Designing a minibinder for an ArsR/SmtB family transcription factor

The target is an ArsR/SmtB family transcription factor from Hyphomicrobiales, possibly a single domain of the full protein.

Target sequence: MANETSPTPKQDVDGAVAIFTALADPARLRLLVHMARGEAAVSDLAVATGGRLTTVSARLRVLLSARLVARRRDGRSVLYRLADAHVLMLVSNALDHARETRRP

The site is mostly helical, with nonpolar side chains lying among polar and charged ones, several of them arginines. The binder has 85 residues and meets the site with the second of its two helices.

Starting design: SNADKRRLARLKRQLKNAKEQFKLNQRLLKKAKRLLKEEKAAKDGDPEEMEDLQIMIDIKKRVLKAPRKMIKELKREIKEAKKAV

Computed backbone of the complex, before any changes:
């Protein structure tokens, strides 16, 4: 059948649920906010969030699995970034809305 | 042709949406910069608010980079599509 050429609303909703599930953790969301400012190494993210390297690495694996972040090698460092412009816009829009509700 | 007319309509809709998003994010960037300036000048300015505003500024600068190029490309495609209609 034409699932590849005619995506169904249920498949798209399931995908969106997975994205929001990955985002619904404050610690993971804080990592995404940091990466929305620019790419970063795990050590930079650990310093920025006050977390242990192993804990931040585990959170990044969840975000990688959800395709919310990507990584690249830069010399002996691995740099994490938001996966694409859509994720950047998602984070930006969420922060815009949260700020509007905090300061009406 | 009908296909050419539908393509032109789609491109115009995409351009309108891209322009609206770009303008919104431009306004939010300008607002954040203004608020940061006001917070820094305030006698009792809040450092946490200053940091929040700087985060928003950094994000908006990145959000605005790609749409400028996409808007230019959509305008060019619309000009070409008009020739086919």
């Amino acid at each position: 059948m034409a699932n590849e050429t005619s995506p169904t609303p249920k498949q798209d909703v399931d995908g969106a649920v997975a994205i929001f599930t990955a985002l619904a953790d404050p610690a993971r969301l804080r990592l995404l906010v940091h990466m929305a400012r620019g790419e970063a190494a795990v050590s930079d993210l650990a310093v920025a969030t006050g977390g242990r390297l192993t804990t931040v690495s585990a959170r990044l694996r969840v975000l990688l699995s959800a395709r919310l972040v990507a990584r690249r090698r830069d010399g002996r460092s691995v740099l994490y970034r938001l996966a694409d412009a859509h994720v950047l816009m998602l984070v930006s829009n969420a922060l815009d809305h949260a700020r509007e509700t905090r300061r009406p | 042709s009908n296909a050419d007319k539908r393509r032109l309509a789609r491109l115009k809709r995409q351009l309108k949406n891209a322009k609206e998003q770009f303008k919104l994010n431009q306004r939010l960037l300008k607002k954040a910069k203004r608020l940061l300036k006001e917070e820094k000048a305030a006698k009792d300015g809040d450092p946490e608010e200053m940091e929040d505003l700087q985060i928003m500024i950094d994000i908006k600068k990145r959000v605005l980079k790609a749409p400028r190029k996409m808007i230019k490309e959509l305008k060019r495609e619309i000009k070409e599509a008009k020739k086919a209609v």

All structures and effects described here are computed from predicted interfaces, and none is measured. Each mutant is compared with the reference, the best design up to that point, which is initially the starting design. Changes are always made in the binder.

1. What happens with Asp58→Glu + Ile59→Leu + Arg62→Trp? Predicted binding is greatly reduced. In the reference, binder Asp58 forms a salt bridge with target Arg37, Ile59 rests on target Ala36 and Ser92, and Arg62 hydrogen-bonds to the backbone of Ala36. The mutant cannot be placed reliably on the target. Disturbing these neighbours together may be too much, but no single change can be blamed.

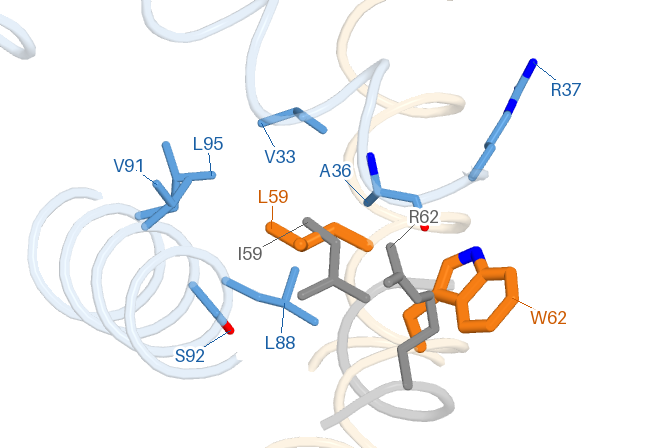
Ile59→Leu and Arg62→Trp near target Ala36, Arg37 and Ser92, with old side chains gray, new ones orange and target residues blue. Throughout, dashed lines are the polar contacts of just the one model drawn; the text follows the consensus of the predictions, so the two can differ.

2. How does Ile55→His + Ile59→Met + Val63→Ile fare? It comes out far behind in the prediction, with no dependable bound arrangement. The original residues form a nonpolar stripe along the binder's second helix, running from target Arg37, past Ala36 and Ser92, to Leu88 and Met89. Methionine and isoleucine are also nonpolar, so shape may matter here, although the more polar histidine could be responsible.

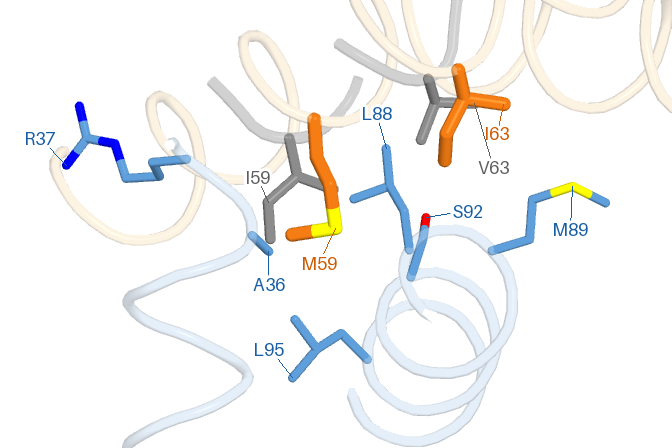
Ile59→Met and Val63→Ile near target Ala36, Leu88, Met89 and Ser92.

3. Does Leu53→Gln + Ile55→Glu alter predicted affinity? Yes, it is lower. Binder Gln53 hydrogen-bonds to target Arg99, where leucine had packed, and Glu55 lies against target Val33 and Arg37 without forming a salt bridge. Binder Met56 gains contact with Arg99, but Glu49 loses its salt bridge there and Arg62 stops packing against target Ala36. The new polar groups apparently fail to repay these losses.

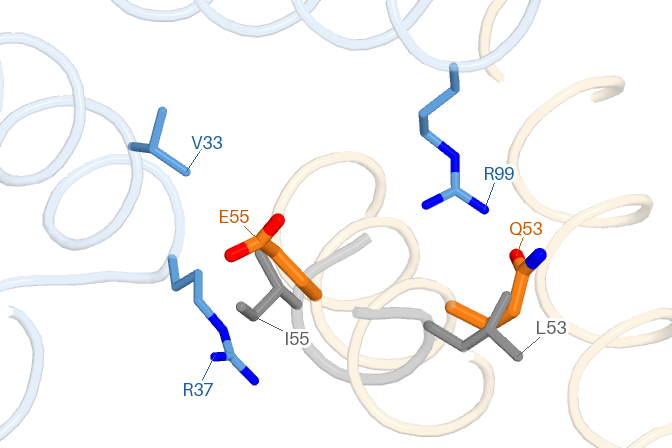
Leu53→Gln and Ile55→Glu with target Val33, Arg37 and Arg99.

4. Where does Gln21→Val + Asp58→Glu rank? Lower in the prediction than the reference. Position 21, on the binder's first helix, only grazes target Met89 with either residue. Glu58 keeps the salt bridge to target Arg37 but loses the packing that aspartate had. The shorter acid may fit more snugly, though the other change could contribute.

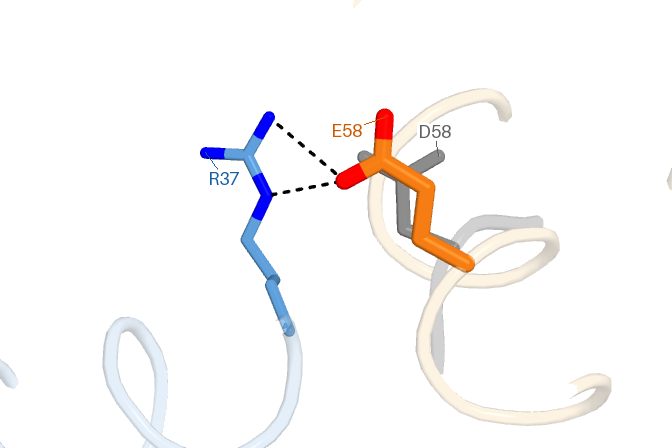
Asp58→Glu beside target Arg37.

5. What does Glu49→Arg + Met56→Tyr do? It reduces predicted binding, and the model finds no trustworthy placement. Binder Glu49 had salt bridges to target Arg99 and Arg102, while Met56 lay against target Leu95. Reversing the charge at 49 plausibly turns attraction into repulsion, and a rigid ring at 56 may fit poorly. The two effects cannot be separated.

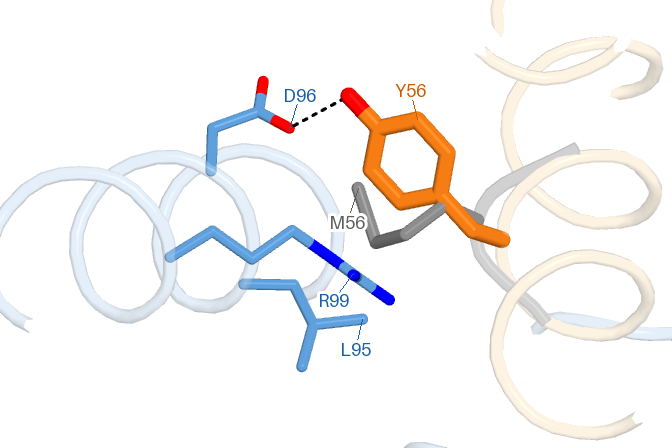
Met56→Tyr near target Leu95, Asp96 and Arg99.

6. What comes of Arg62→Lys + Val63→Met? Predicted affinity is lower. Binder Lys62 still lies on target Ala36 and Arg37, but loses the hydrogen bond to the Ala36 backbone and the contact with Gly38. Met63 keeps target Leu88 and Met89 and also reaches Ser92. This suggests that arginine's hydrogen-bonding head offers something beyond positive charge, and that extra reach at 63 does not compensate.

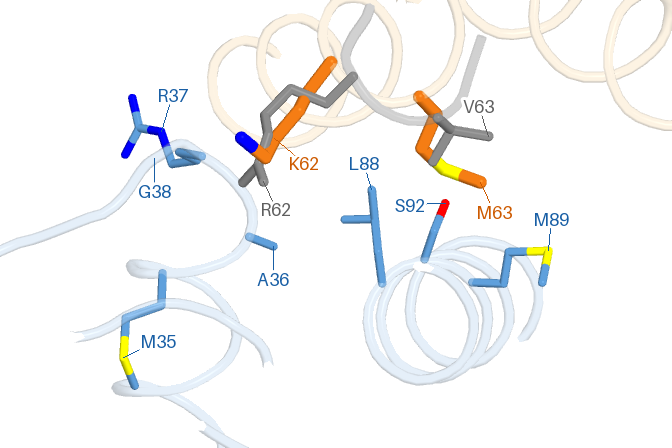
Arg62→Lys and Val63→Met near target Ala36, Arg37, Gly38, Leu88, Met89 and Ser92.

7. How does Gln21→Glu + Glu49→Phe compare? It falls behind in the prediction. Binder Glu21 now packs against target Met89, but Phe49 only brushes target Arg99, and the salt bridges to Arg99 and Arg102 are gone. Together with mutant 5, this suggests that position 49 is best left acidic.

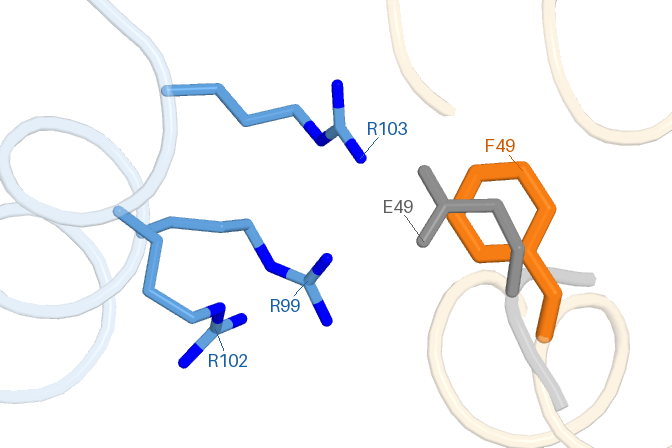
Glu49→Phe near target Arg99, Arg102 and Arg103.

8. What happens with Ala32→Phe + Lys72→Ala? Predicted binding is improved, and this mutant becomes the reference. Ala32, on the binder's first helix, had no lasting contact with the target, whereas Phe32 packs against target Arg99. Aromatic rings often sit well against arginine's flat, charged head. Position 72 makes no stable contact before or after, so Phe32 is the likelier cause, though it is not tested alone.

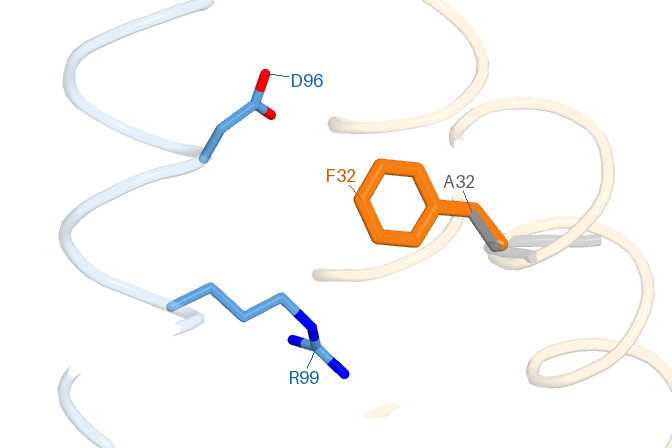
Ala32→Phe near target Asp96 and Arg99.

9. Does Lys12→Gln + Asp44→Asn make a difference? Predicted binding is essentially unchanged, and the reference stays. Binder position 12 is in the first helix and 44 is in the connecting loop. Neither holds a contact with the target in either form, which probably explains why removing their charges matters so little.

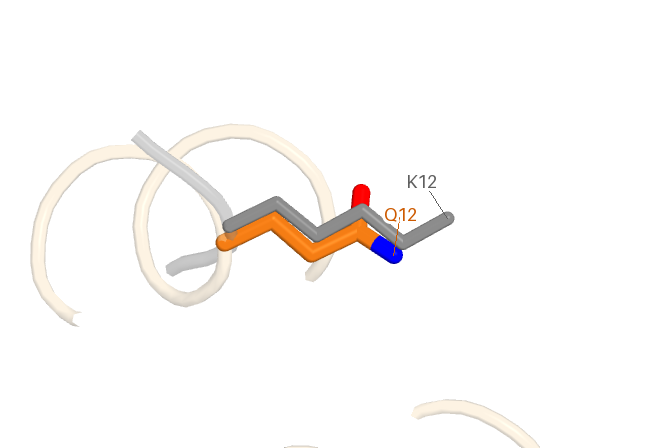
Lys12→Gln, with no target residue close enough to be drawn.

10. Where does Phe22→His + Asp44→Asn rank? About level in the prediction, so it is not carried forward. Neither position engages the target before or after. Elsewhere, binder Glu51 loses a salt bridge it makes to target Arg37 in the reference, and Val63 loses contact with target Met89. Those particular contacts seem dispensable.

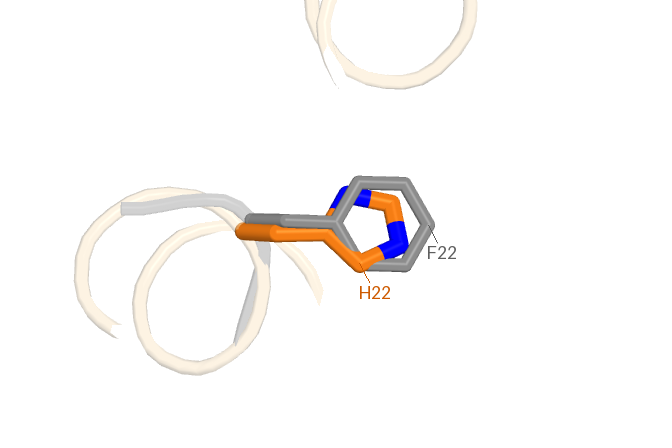
Phe22→His, with no target residue close enough to be drawn.

11. What is the effect of Gln14→Lys + Phe22→His? Predicted affinity is about the same, and neither change is kept. Both positions lie on the binder's first helix, and neither the old nor the new side chains settle against the target. The interface appears indifferent to this pair.

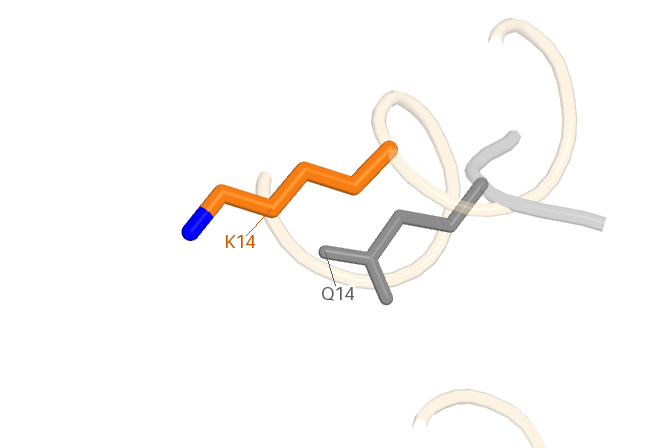
Gln14→Lys, with no target residue close enough to be drawn.

12. How does Leu35→His + Ile59→Phe fare? Predicted binding is greatly reduced, and no reliable complex emerges. Binder Leu35 only skimmed target Arg99, while Ile59 sat centrally against target Ala36 and Ser92. A ring may be too bulky there. Leucine, methionine and phenylalanine at 59 have each accompanied a large drop, which suggests a need for isoleucine's particular shape, though other changes came along each time.

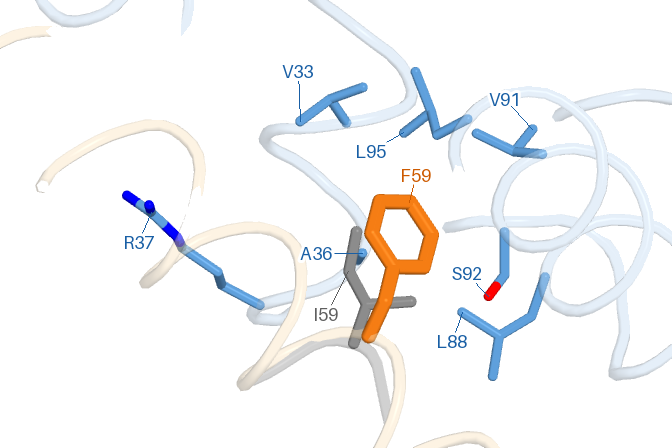
Ile59→Phe near target Ala36, Leu88, Ser92 and Leu95.

13. What does Phe32→Asp + Glu51→Asp do? The mutant ranks lower in the prediction. Despite its opposite charge, binder Asp32 hardly reaches target Arg99, where the ring had packed. Asp51 loses the salt bridge to target Arg37, and Val63 loses target Met89. Mutant 10 tolerated those last losses, so the missing ring is the likelier explanation.

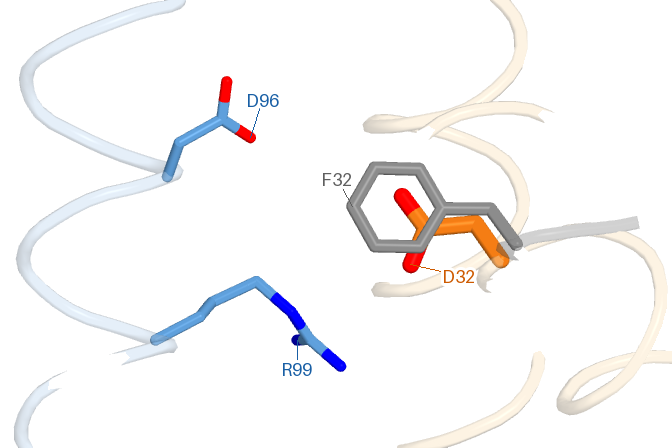
Phe32→Asp near target Asp96 and Arg99.

14. What comes of Gln14→Lys + Pro67→Tyr? It comes out far ahead in the prediction and becomes the reference. Binder Pro67 had no stable contact, but Tyr67 packs against target Met89, and so now does binder Met70. Binder Val63 gives up Met89, and Arg62 stops packing on target Ala36 while keeping its hydrogen bond. Lys14 stays clear of the target and was part of a neutral pair in mutant 11, which points to Tyr67. Its ring suits methionine, and removing a proline may also steady the helix.

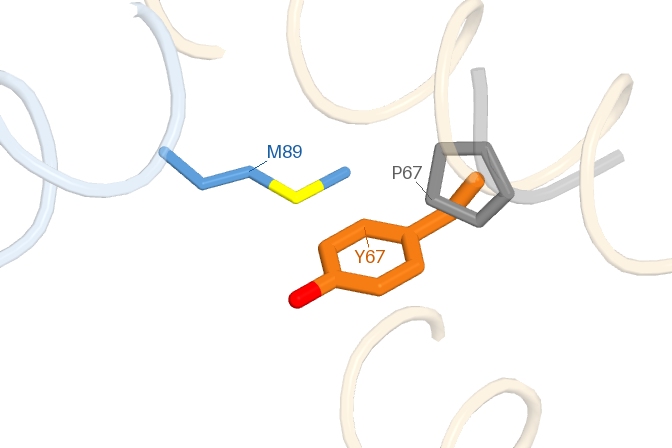
Pro67→Tyr beside target Met89.

15. How does Leu28→Ile + Ile55→Val compare? Predicted binding is practically unchanged, so the reference stands. Binder position 28 just grazes target Asp96 either way. Val55 packs against target Arg37 as isoleucine did, and binder Leu53 picks up contact with target Arg99. A slightly smaller branched, nonpolar residue seems sufficient at 55.

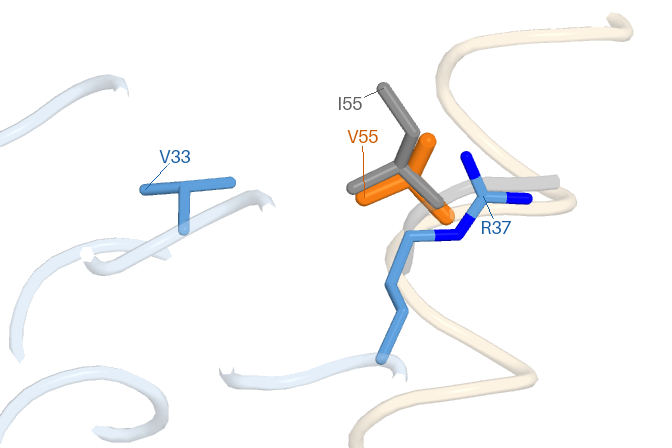
Ile55→Val near target Val33 and Arg37.

16. Does Phe32→Arg + Ile55→Gln + Arg62→Trp alter predicted affinity? Yes, it is much lower. Binder Arg32 forms a salt bridge with target Asp96, but packs against the like-charged Arg99. Gln55 trades target Arg37 for Val33. Trp62 lies on target Ala36 and Arg37 without the backbone hydrogen bond. Binder Asp58 and Ile59 also lose their packing on Arg37 and Ala36, respectively. The loosened grip on this patch probably outweighs the new salt bridge.

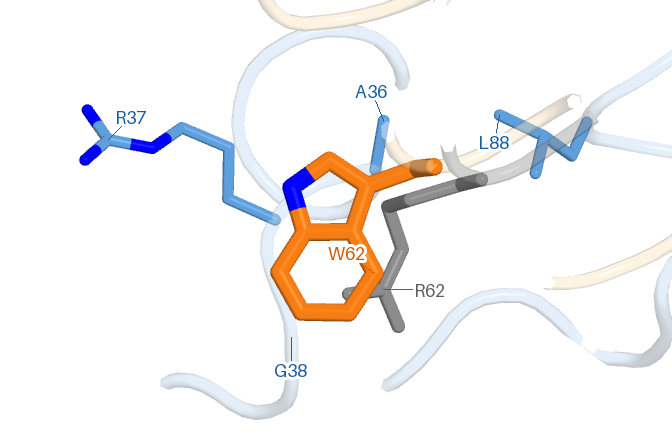
Arg62→Trp near target Ala36, Arg37, Gly38 and Leu88.

17. Where does Leu35→Gln + Val63→Ala rank? Lower in the prediction. Binder position 35 remains at the fringe of target Arg99, and Leu53 gains contact with that arginine. Val63 had packed against target Leu88, whereas Ala63 scarcely reaches Leu88 or Ser92. Alanine probably leaves a gap. Larger residues at 63 also appeared in lower-ranking mutants, so valine may be a good fit, though none of these changes was tested alone.

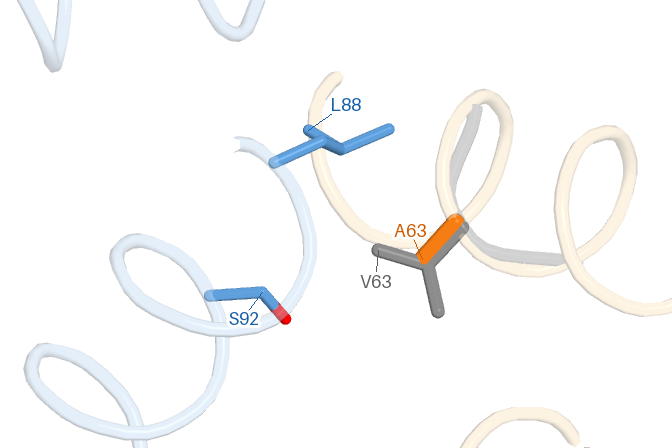
Val63→Ala near target Leu88 and Ser92.

18. What happens with Leu29→His + Asp44→Asn + Met56→Arg? Predicted binding is improved, and this mutant becomes the reference. Binder positions 29 and 44 have no lasting target contact before or after. Arg56 keeps methionine's packing against target Leu95, adds a hydrogen bond to its backbone and also packs against target Arg99. It brings positive charge close to target Arg99 and Arg102, but binder Asp52 now forms salt bridges with both, which may offset the repulsion. Arg56 is the likeliest source of the gain, although a role for the other changes cannot be excluded.

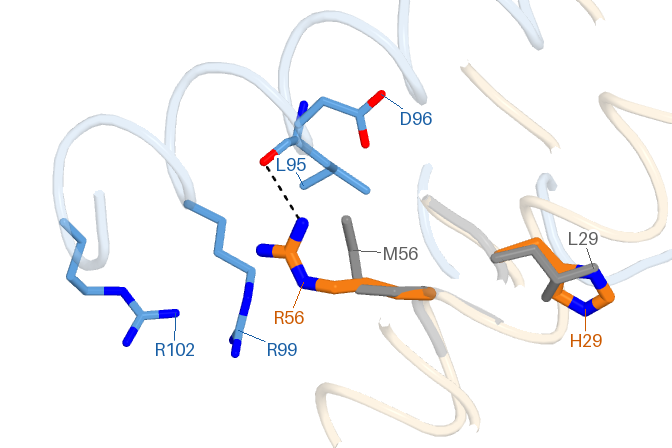
Met56→Arg and Leu29→His, with target Leu95, Asp96, Arg99 and Arg102.

Mutant 18 is the best design overall. It ranks far above the start in predicted binding, and its interface is modelled with confidence. It carries Gln14→Lys + Leu29→His + Ala32→Phe + Asp44→Asn + Met56→Arg + Pro67→Tyr + Lys72→Ala.

Final design: SNADKRRLARLKRKLKNAKEQFKLNQRLHKKFKRLLKEEKAAKNGDPEEMEDLQIRIDIKKRVLKAYRKMIAELKREIKEAKKAV

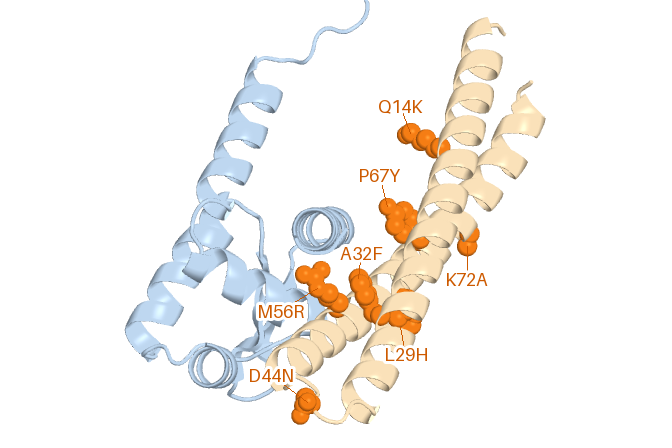
The whole final complex, with the target pale blue, the binder pale orange and side chains that differ from the start as orange spheres.

What does this target want from a binder? The predictions favor a stripe of branched, nonpolar residues along the second helix: isoleucine or valine at 55 against target Arg37, Ile59 against target Ala36 and Ser92, and Val63 against target Leu88. They also favor aromatic rings at the edges, with Phe32 on target Arg99 and Tyr67, supported by Met70, on target Met89.

Around this core, the favored design sets acids against the target's arginines: Asp58 with Arg37, Asp52 with Arg99 and Arg102, and Glu49 with Arg99 and Arg103. Binder Arg62 and Arg56 hydrogen-bond to the target backbone at Ala36 and Leu95, so positive charge can work even beside this arginine-rich surface. Binder Lys60, never varied, pairs with target Ser92 and Asp96.

The predictions argue against replacing Ile59 or Arg62, resizing Val63, lengthening Asp58, putting polar residues at 55, removing the acid at 49, or swapping the ring at 32 for a charge. Since every mutant combines changes, these preferences are inferences, best supported where several mutants agree.